# Shaping a nanobody interface against an IclR family regulator

The target is an IclR family transcriptional regulator from Gammaproteobacteria, possibly a single domain of it: NVSIRSIAHPYMKNLADYAGAAVALATRDRLNMIYLDVVQGKGNMTMRRQVGTYLPIHLSSMGRACLAAMPEDEREFLLNAIRNKHKEDWIKINRDLDKAFKDYQDFGYCFSIGEWHKDVNSVAVPLIHEQHGLLVFNCGGPSFIMNREKLEEDIAPRLLHMVNN

The starting binder is a nanobody of 119 residues: QVQLVESGGGLVQAGGSLRLSCGASGTISIFYRLGWYRQASGKQRELVASITSSGATRYADSVKGRFTISRDNAKNTVYLQMNSLKPEDTAVYYCKAVDLLPDDTEYYWGQGTQVTVSS

Predicted starting complex, target first:
Amino acid sequence: NVSIRSIAHPYMKNLADYAGAAVALATRDRLNMIYLDVVQGKGNMTMRRQVGTYLPIHLSSMGRACLAAMPEDEREFLLNAIRNKHKEDWIKINRDLDKAFKDYQDFGYCFSIGEWHKDVNSVAVPLIHEQHGLLVFNCGGPSFIMNREKLEEDIAPRLLHMVNN
Amino acid sequence: QVQLVESGGGLVQAGGSLRLSCGASGTISIFYRLGWYRQASGKQRELVASITSSGATRYADSVKGRFTISRDNAKNTVYLQMNSLKPEDTAVYYCKAVDLLPDDTEYYWGQGTQVTVSS
């Protein structure tokens, strides 16, 4: 339990320093993602990324990766819950999630490009851990620094490598 | 030194096909991502298609269903099969390679090859 944060933290720090951005570890709580650890890289912009912070599962890169990686029956249950909570927006939400699920199938990662906050972009990779269940790592920061191209060509493959090794 | 050389461009009638090739020299490394970009006169360069070393592909919406990207890792070569060409596809096409190194990411570009589609 506590050992996963201790084991992951140094790797998270290395990536955060490389990217000049934040790297976080999260798990799901109902229809939100909760940070278990947050590591800020070298640099000066650090805001509101703390343990215990909640992010909506359908808008965050971490939530999208979590939904993509979980068993189908659990995913369908949660998708129905999201639909019931967000009926007016469901068509757009479902379309955005389908794009994220395809990215996961094709590449192993999911993005959130200004979709949670217009000034924040991030990419996330899930990890199915034998002891701790489904965990998710992400890397993100201000949209003008962490643009889509940088996230996909530079950050995502390194995040994937970190998680898979 | 890594050099990317495009070939296969030219003049073609609307509705026709072309196959672009881009070969890499100066390295034996397998690039993480290879791609094709294009730049029409007076416009910004845009992604046309990309492919990772594992074969995952991405396409611009304007070319989906008409263009196919593929790669040969043994030859360090990427291809773009362009079918059902339109005058709007007229541009200089550039090859791009992304090389993931342990502590850095390097980007390489070809010199470009002209594709002209006549009506």

The site on the target is mostly helical. It includes Asn14 and Tyr18, a patch formed by Asp103, Asp106, Phe107, loop residue Tyr109 and strand residue Phe111, and a stretch containing Arg148, Glu149, Lys150, Glu152, Glu153, Asp154, Pro157 and Arg158.

Residues are numbered sequentially along each chain, without an antibody numbering scheme, and substitutions always refer to the binder. Each variant is built from and compared with the current lead, initially the starting nanobody. All structures and binding effects here are model predictions, not experimental findings.

## The binder's loops along the target's Glu153 helix

The first variant combines K96N, L100H and D104N in CDR3. Lys96 forms salt bridges with the target's Glu149 and Glu153, Leu100 rests on target Pro157, and the backbone of Asp104 hydrogen-bonds to target Arg158. This variant is predicted to bind far worse, and no reliable pose emerges. Losing two salt bridges is a plausible cause, although the three effects cannot be separated.

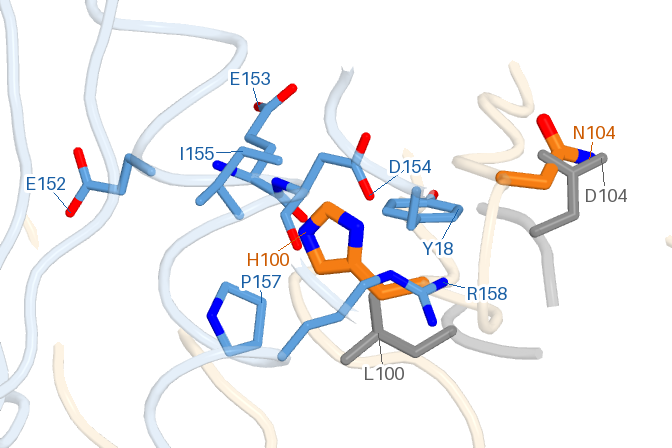
L100H and D104N are overlaid on the lead's pose near target Pro157 and Arg158, with old side chains in gray, new ones in orange and target residues in blue. These views use one predicted model apiece and draw its polar contacts as dashes; the discussion ignores those that don't recur across predictions.

Next come Y32N and R33I in CDR1, with Y107K in CDR3. Tyr32 lies against the target's Pro157, Arg33 hydrogen-bonds to target Tyr109 and pairs with Glu152, and Tyr107 leans on target Glu153. When these substitutions are introduced, the predicted verdict is severe impairment. The model cannot place the binder with confidence, perhaps because CDR1 gives up both an aromatic contact and a charge pair.

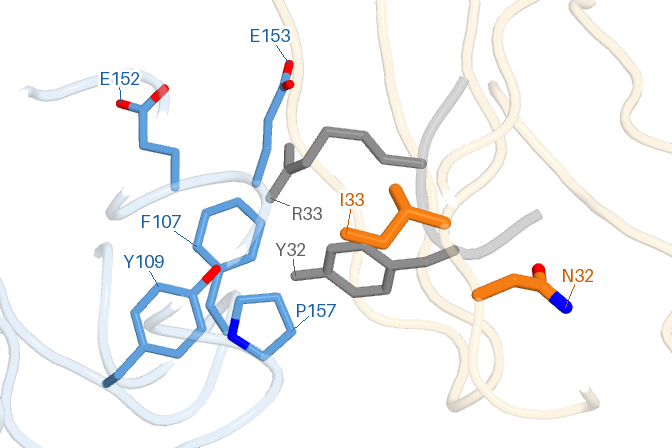
R33I and Y32N are shown with target Tyr109, Glu152 and Pro157.

L101T and Y107W alter two CDR3 residues: Leu101, whose backbone bonds to the target's Arg158, and Tyr107, which touches target Glu153. The expected effect on affinity is detrimental. Thr101 keeps the backbone bond, Trp107 hydrogen-bonds to Glu153 and packs against target Asp154, and the binder's Arg33 gains contact with Glu153. These contacts do not explain the decline, and the starting design remains the current lead.

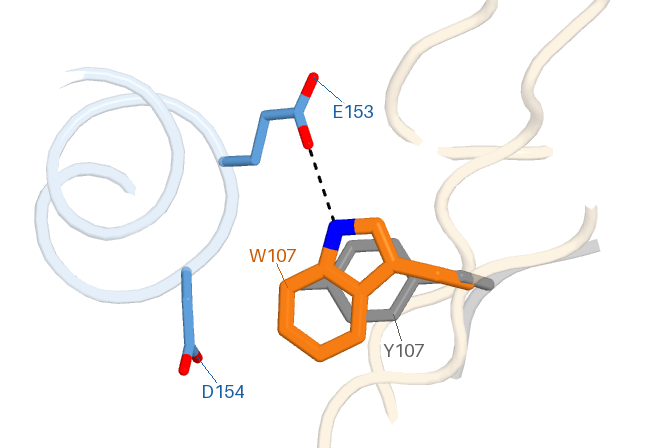
Y107W is shown beside target Glu153 and Asp154.

The following variant carries V98I, D103R and Y107R. Val98 and Tyr107 both sit against the target's Glu153, while the binder's Asp103 only grazes target Tyr18 and Arg158. Here the model predicts better binding, and the variant becomes the current lead. Ile98 still packs against Glu153, Arg107 forms a salt bridge with it, and Arg103 brushes Tyr18. The new charge pair and a more positive loop probably suit this acidic surface, though no single substitution can be credited.

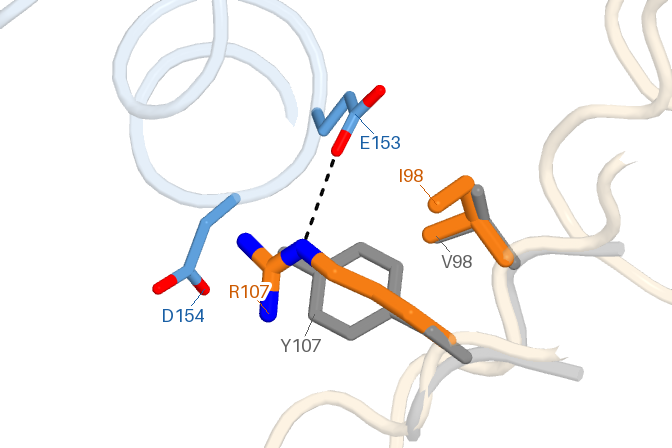
Y107R and V98I are shown with target Glu153 and Asp154.

D99R and L101K also lie in CDR3. Asp99 has no persistent contact with the target, and Leu101 bonds to target Arg158 through its backbone. With this pair introduced, the computed verdict is improvement, and both are carried forward. Arg99 likewise finds no steady partner, and Lys101 keeps the same backbone bond. Direct contacts therefore offer no explanation, but longer-range attraction to the target's carboxylates may contribute.

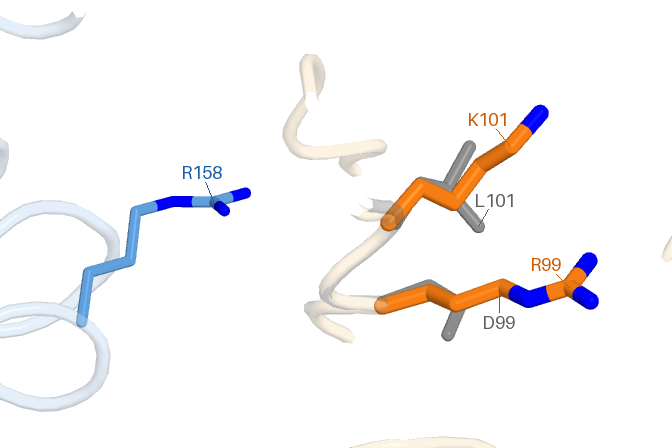
L101K and D99R are shown with target Arg158.

I98V restores the original valine where Ile98 packs against the target's Glu153. Essentially no effect on affinity is expected, so the current lead keeps Ile98. Val98 makes the same contact. Nearby, the binder's Arg33 leaves target Tyr109 and Glu152 to pair with Glu153, and framework Tyr37 gains a hydrogen bond to target Glu149. The extra carbon of isoleucine seems to matter little, which suggests that the earlier gain came mainly from one or both arginines at binder positions 103 and 107.

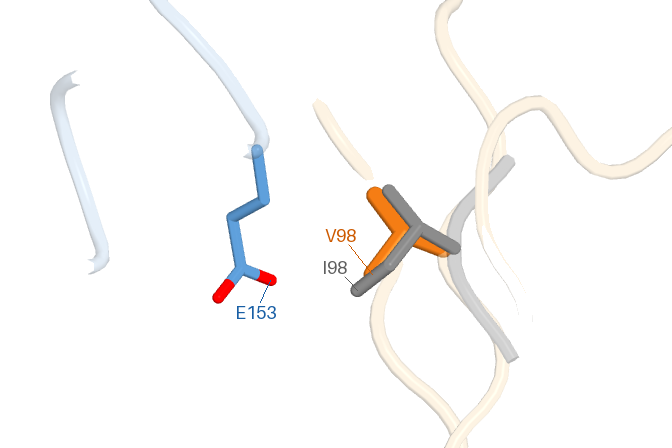
I98V is shown beside target Glu153.

## Contacts from the three CDRs across the site

Y32L, R33M and K96Y are made together. Tyr32 covers the target's Pro157, Arg33 engages target Tyr109 and Glu152, and Lys96 bridges target Glu149 and Glu153. The variant is predicted to bind much more weakly and has no dependable pose. Methionine and tyrosine retain bulk but carry no charge, so the loss of salt bridges is a likely contributor.

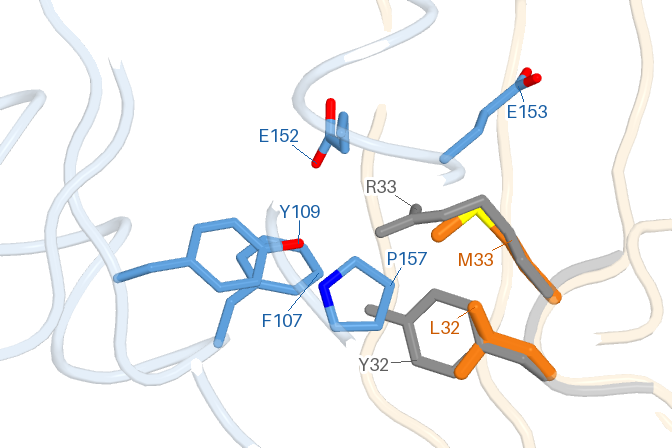
R33M and Y32L are overlaid on the lead's pose near target Tyr109, Glu152 and Pro157.

R58Q changes a single CDR2 residue. Arg58 forms salt bridges with the target's Asp103 and Glu152 and packs against Phe107 and Glu152, while lying close to the like charge of target Arg148. If glutamine is introduced, the modelled verdict is a large impairment. Gln58 manages only a hydrogen bond to Glu152. The binder's Arg33 also loses its hold on Glu152, although Tyr32 gains a hydrogen bond to target Tyr109. Arginine's two charge pairs and aromatic contact apparently outweigh any repulsion from Arg148.

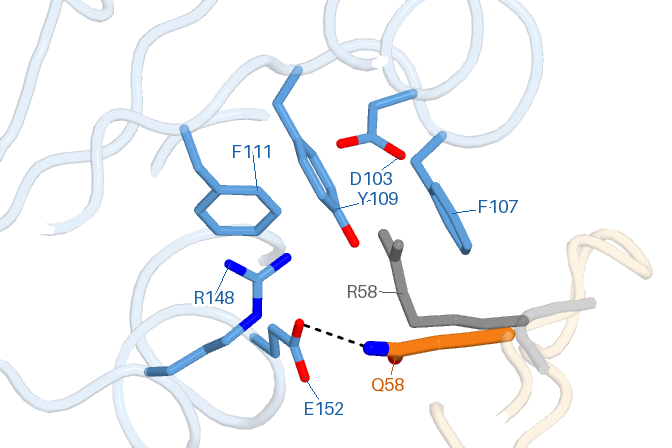
R58Q is shown among target Asp103, Phe107, Arg148 and Glu152.

In CDR3, R103Y replaces an arginine that lightly touches the target's Tyr18, and T105E replaces a threonine hydrogen-bonded to target Tyr18, Asp154 and Arg158. The predicted effect on affinity is strongly detrimental, with no trustworthy pose. Glutamate would put a longer, negative side chain beside Asp154 and could disrupt threonine's bonds, but removing the arginine may also matter.

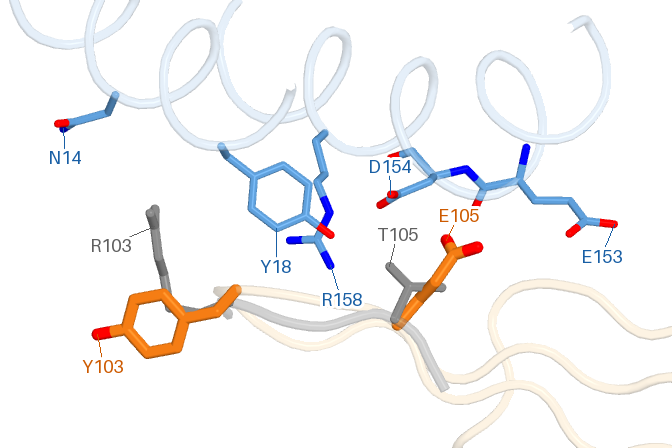
T105E and R103Y are overlaid on the lead's pose near target Tyr18, Asp154 and Arg158.

Another variant combines Y32H, K96Y and L100R. Tyr32 and Leu100 both contact the target's Pro157, and Lys96 pairs with target Glu149 and Glu153. Computed binding is far poorer, and the binder's placement is uncertain. Both partners of the nonpolar proline become more polar, and Arg100 would lie near target Arg158. Either change could add to the cost of losing the lysine.

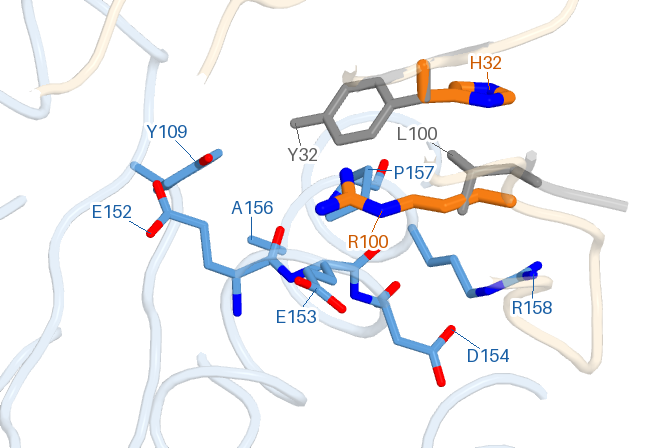
L100R and Y32H are overlaid on the lead's pose near target Tyr109, Pro157 and Arg158.

K96E alone reverses the charge of the residue that bridges the target's Glu149 and Glu153. The predicted verdict is a severe loss of binding, without a credible pose. A carboxylate here would face two others, probably turning attraction into repulsion. The earlier variants with asparagine or tyrosine at this position are also consistent with a need for positive charge, although they carry other substitutions.

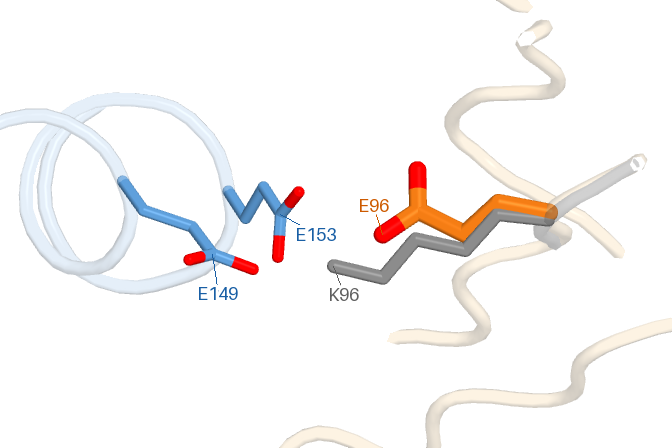
K96E is overlaid on the lead's pose beside target Glu149 and Glu153.

## CDR1 and CDR2 around the target's Phe107

Y32N is now paired with R58I. Tyr32 rests on the target's Pro157, while Arg58 contacts target Phe107, Asp103 and Glu152. The expected effect on affinity is highly detrimental, and the model settles on no reliable arrangement. Isoleucine is nonpolar and cannot replace the salt bridges, which fits the glutamine result, but the change at position 32 may share responsibility.

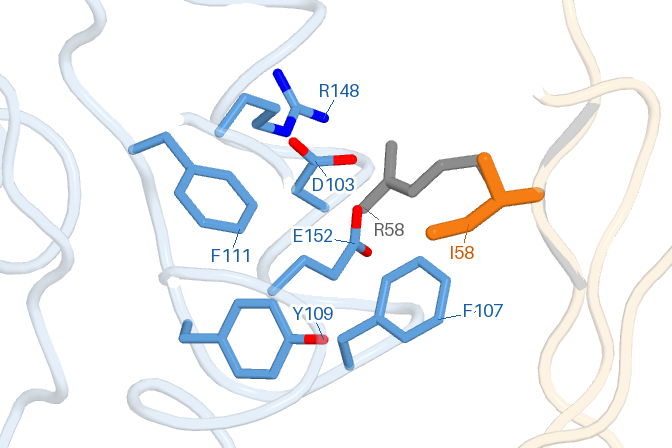
R58I is overlaid on the lead's pose among target Asp103, Phe107 and Glu152.

R33N and A56V replace the arginine that engages the target's Tyr109 and Glu152 and the alanine that touches target Phe107. This variant is predicted to bind far less well. Asn33 makes no lasting contact. Val56 packs against target Asp106 as well as Phe107, but the binder's Thr52 loses contact with Phe107 and Arg58 no longer packs against Glu152. Asparagine probably lacks the reach and charge needed, and the larger valine may displace its neighbors.

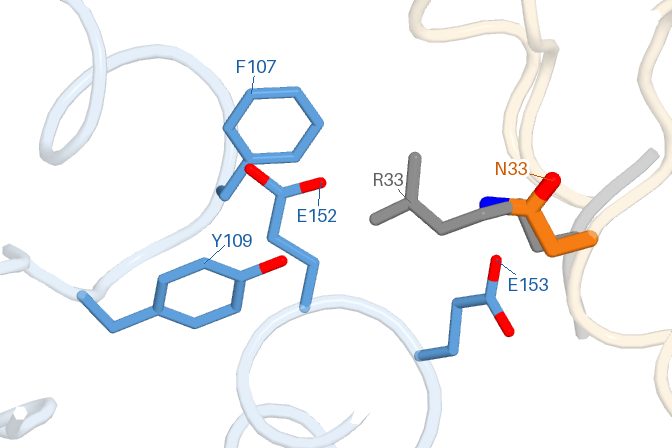
R33N is shown with target Phe107, Tyr109, Glu152 and Glu153.

A56S and R58T change two CDR2 residues that touch the target's Phe107, with Arg58 also bridging target Asp103 and Glu152. The computed verdict is marked impairment. Ser56 retains the Phe107 contact and hydrogen-bonds to the backbone of target Asp106, but Thr58 merely skims Phe107. The binder's Tyr32 gains a bond to target Tyr109, while Arg33 stops packing against Glu152. As with Gln58, new hydrogen bonds seem unable to compensate for the missing salt bridges.

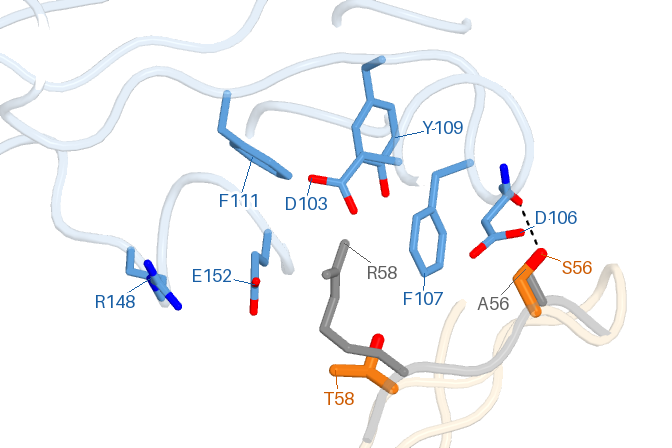
R58T and A56S are shown with target Asp103, Asp106, Phe107 and Glu152.

## Loop contacts near the target's Pro157 and Arg158

K101P replaces a CDR3 lysine that bonds to the target's Arg158 through its backbone. No appreciable effect on affinity is expected, and the current lead retains Lys101. Pro101 preserves the bond, as leucine and threonine do at this position. The contact presumably uses the carbonyl oxygen common to all four, and the lysine's charge appears dispensable.

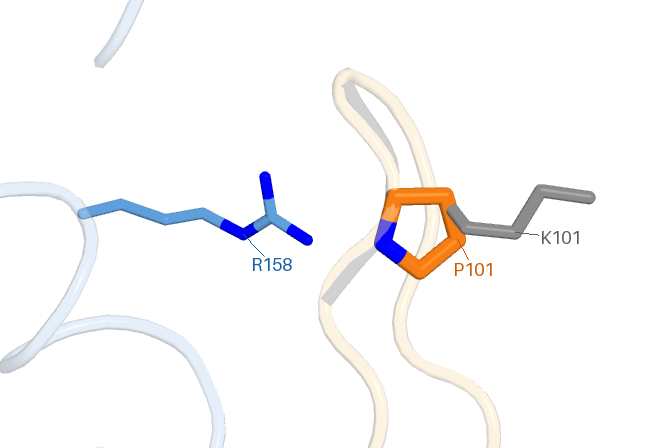
K101P is shown beside target Arg158.

D104P replaces another CDR3 residue whose backbone bonds to the target's Arg158. The model predicts stronger binding, and this variant becomes the current lead. Pro104 itself only grazes target Tyr18 and Arg158, but the loop's contacts shift. The binder's Lys101 and Pro102 give up their backbone bonds to Arg158, while Leu100 gains one and also packs against that residue. Binder Arg103 now hydrogen-bonds to target Asn14. Proline may favor a better-fitting loop shape, and removing a negative charge may also help.

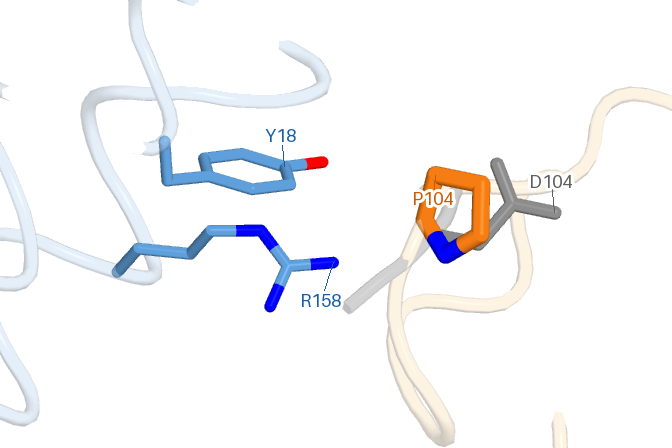
D104P is shown with target Tyr18 and Arg158.

Y32N, made on its own, replaces the CDR1 ring that lies against the target's Pro157. The predicted verdict is a large drop in binding. Asn32 has no stable contact, and the nanobody adopts a different pose. Aromatic rings pack well against proline, so this contact probably helps fix the binder's orientation. Its loss could account for much of the decline in the earlier variants containing Y32N.

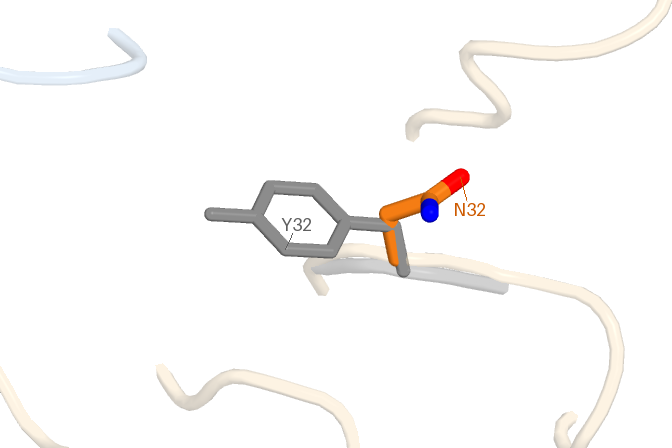
Y32N is shown with the earlier binder overlaid on the variant's pose, and no target residue is close enough to be drawn.

## What the target asks of a binder

The best design carries V98I, D99R, L101K, D103R, D104P and Y107R, all in CDR3. It has a confidently modelled interface and is predicted to bind far better than the starting nanobody.

Its sequence is: QVQLVESGGGLVQAGGSLRLSCGASGTISIFYRLGWYRQASGKQRELVASITSSGATRYADSVKGRFTISRDNAKNTVYLQMNSLKPEDTAVYYCKAIRLKPRPTERYWGQGTQVTVSS

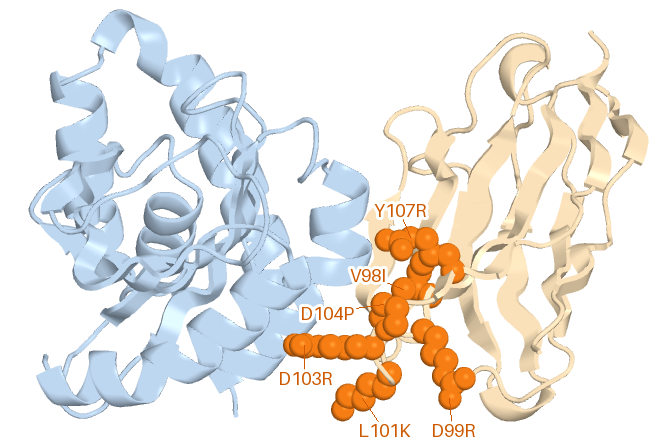
The final complex is shown with the target in pale blue, the binder in pale orange and the side chains that differ from the start as orange spheres.

The predictions favor long, positively charged side chains facing the target's carboxylates. The binder's Arg58 pairs with target Asp103 and Glu152, Lys96 with Glu149 and Glu153, Arg33 with Glu152, and Arg107 with Glu153. Single substitutions support Arg58 and Lys96, whereas the evidence for Arg33 and Arg107 comes from combined changes.

Around these charges, the modelled interface favors the ring of binder Tyr32 and the nonpolar Leu100 against target Pro157. The binder's small Thr52 and Ala56 lie against target Phe107, its Tyr37 bonds to Glu153, and its Thr105 bonds to Tyr18, Asp154 and Arg158. Proline is favored at binder position 104, while position 98 accepts valine or isoleucine and position 101 accepts lysine or proline.

The changes to avoid, according to the predictions, are a negative charge at binder position 96, a small polar residue in place of Tyr32, and the exchange of salt-bridging residues for neutral ones, even when new hydrogen bonds appear.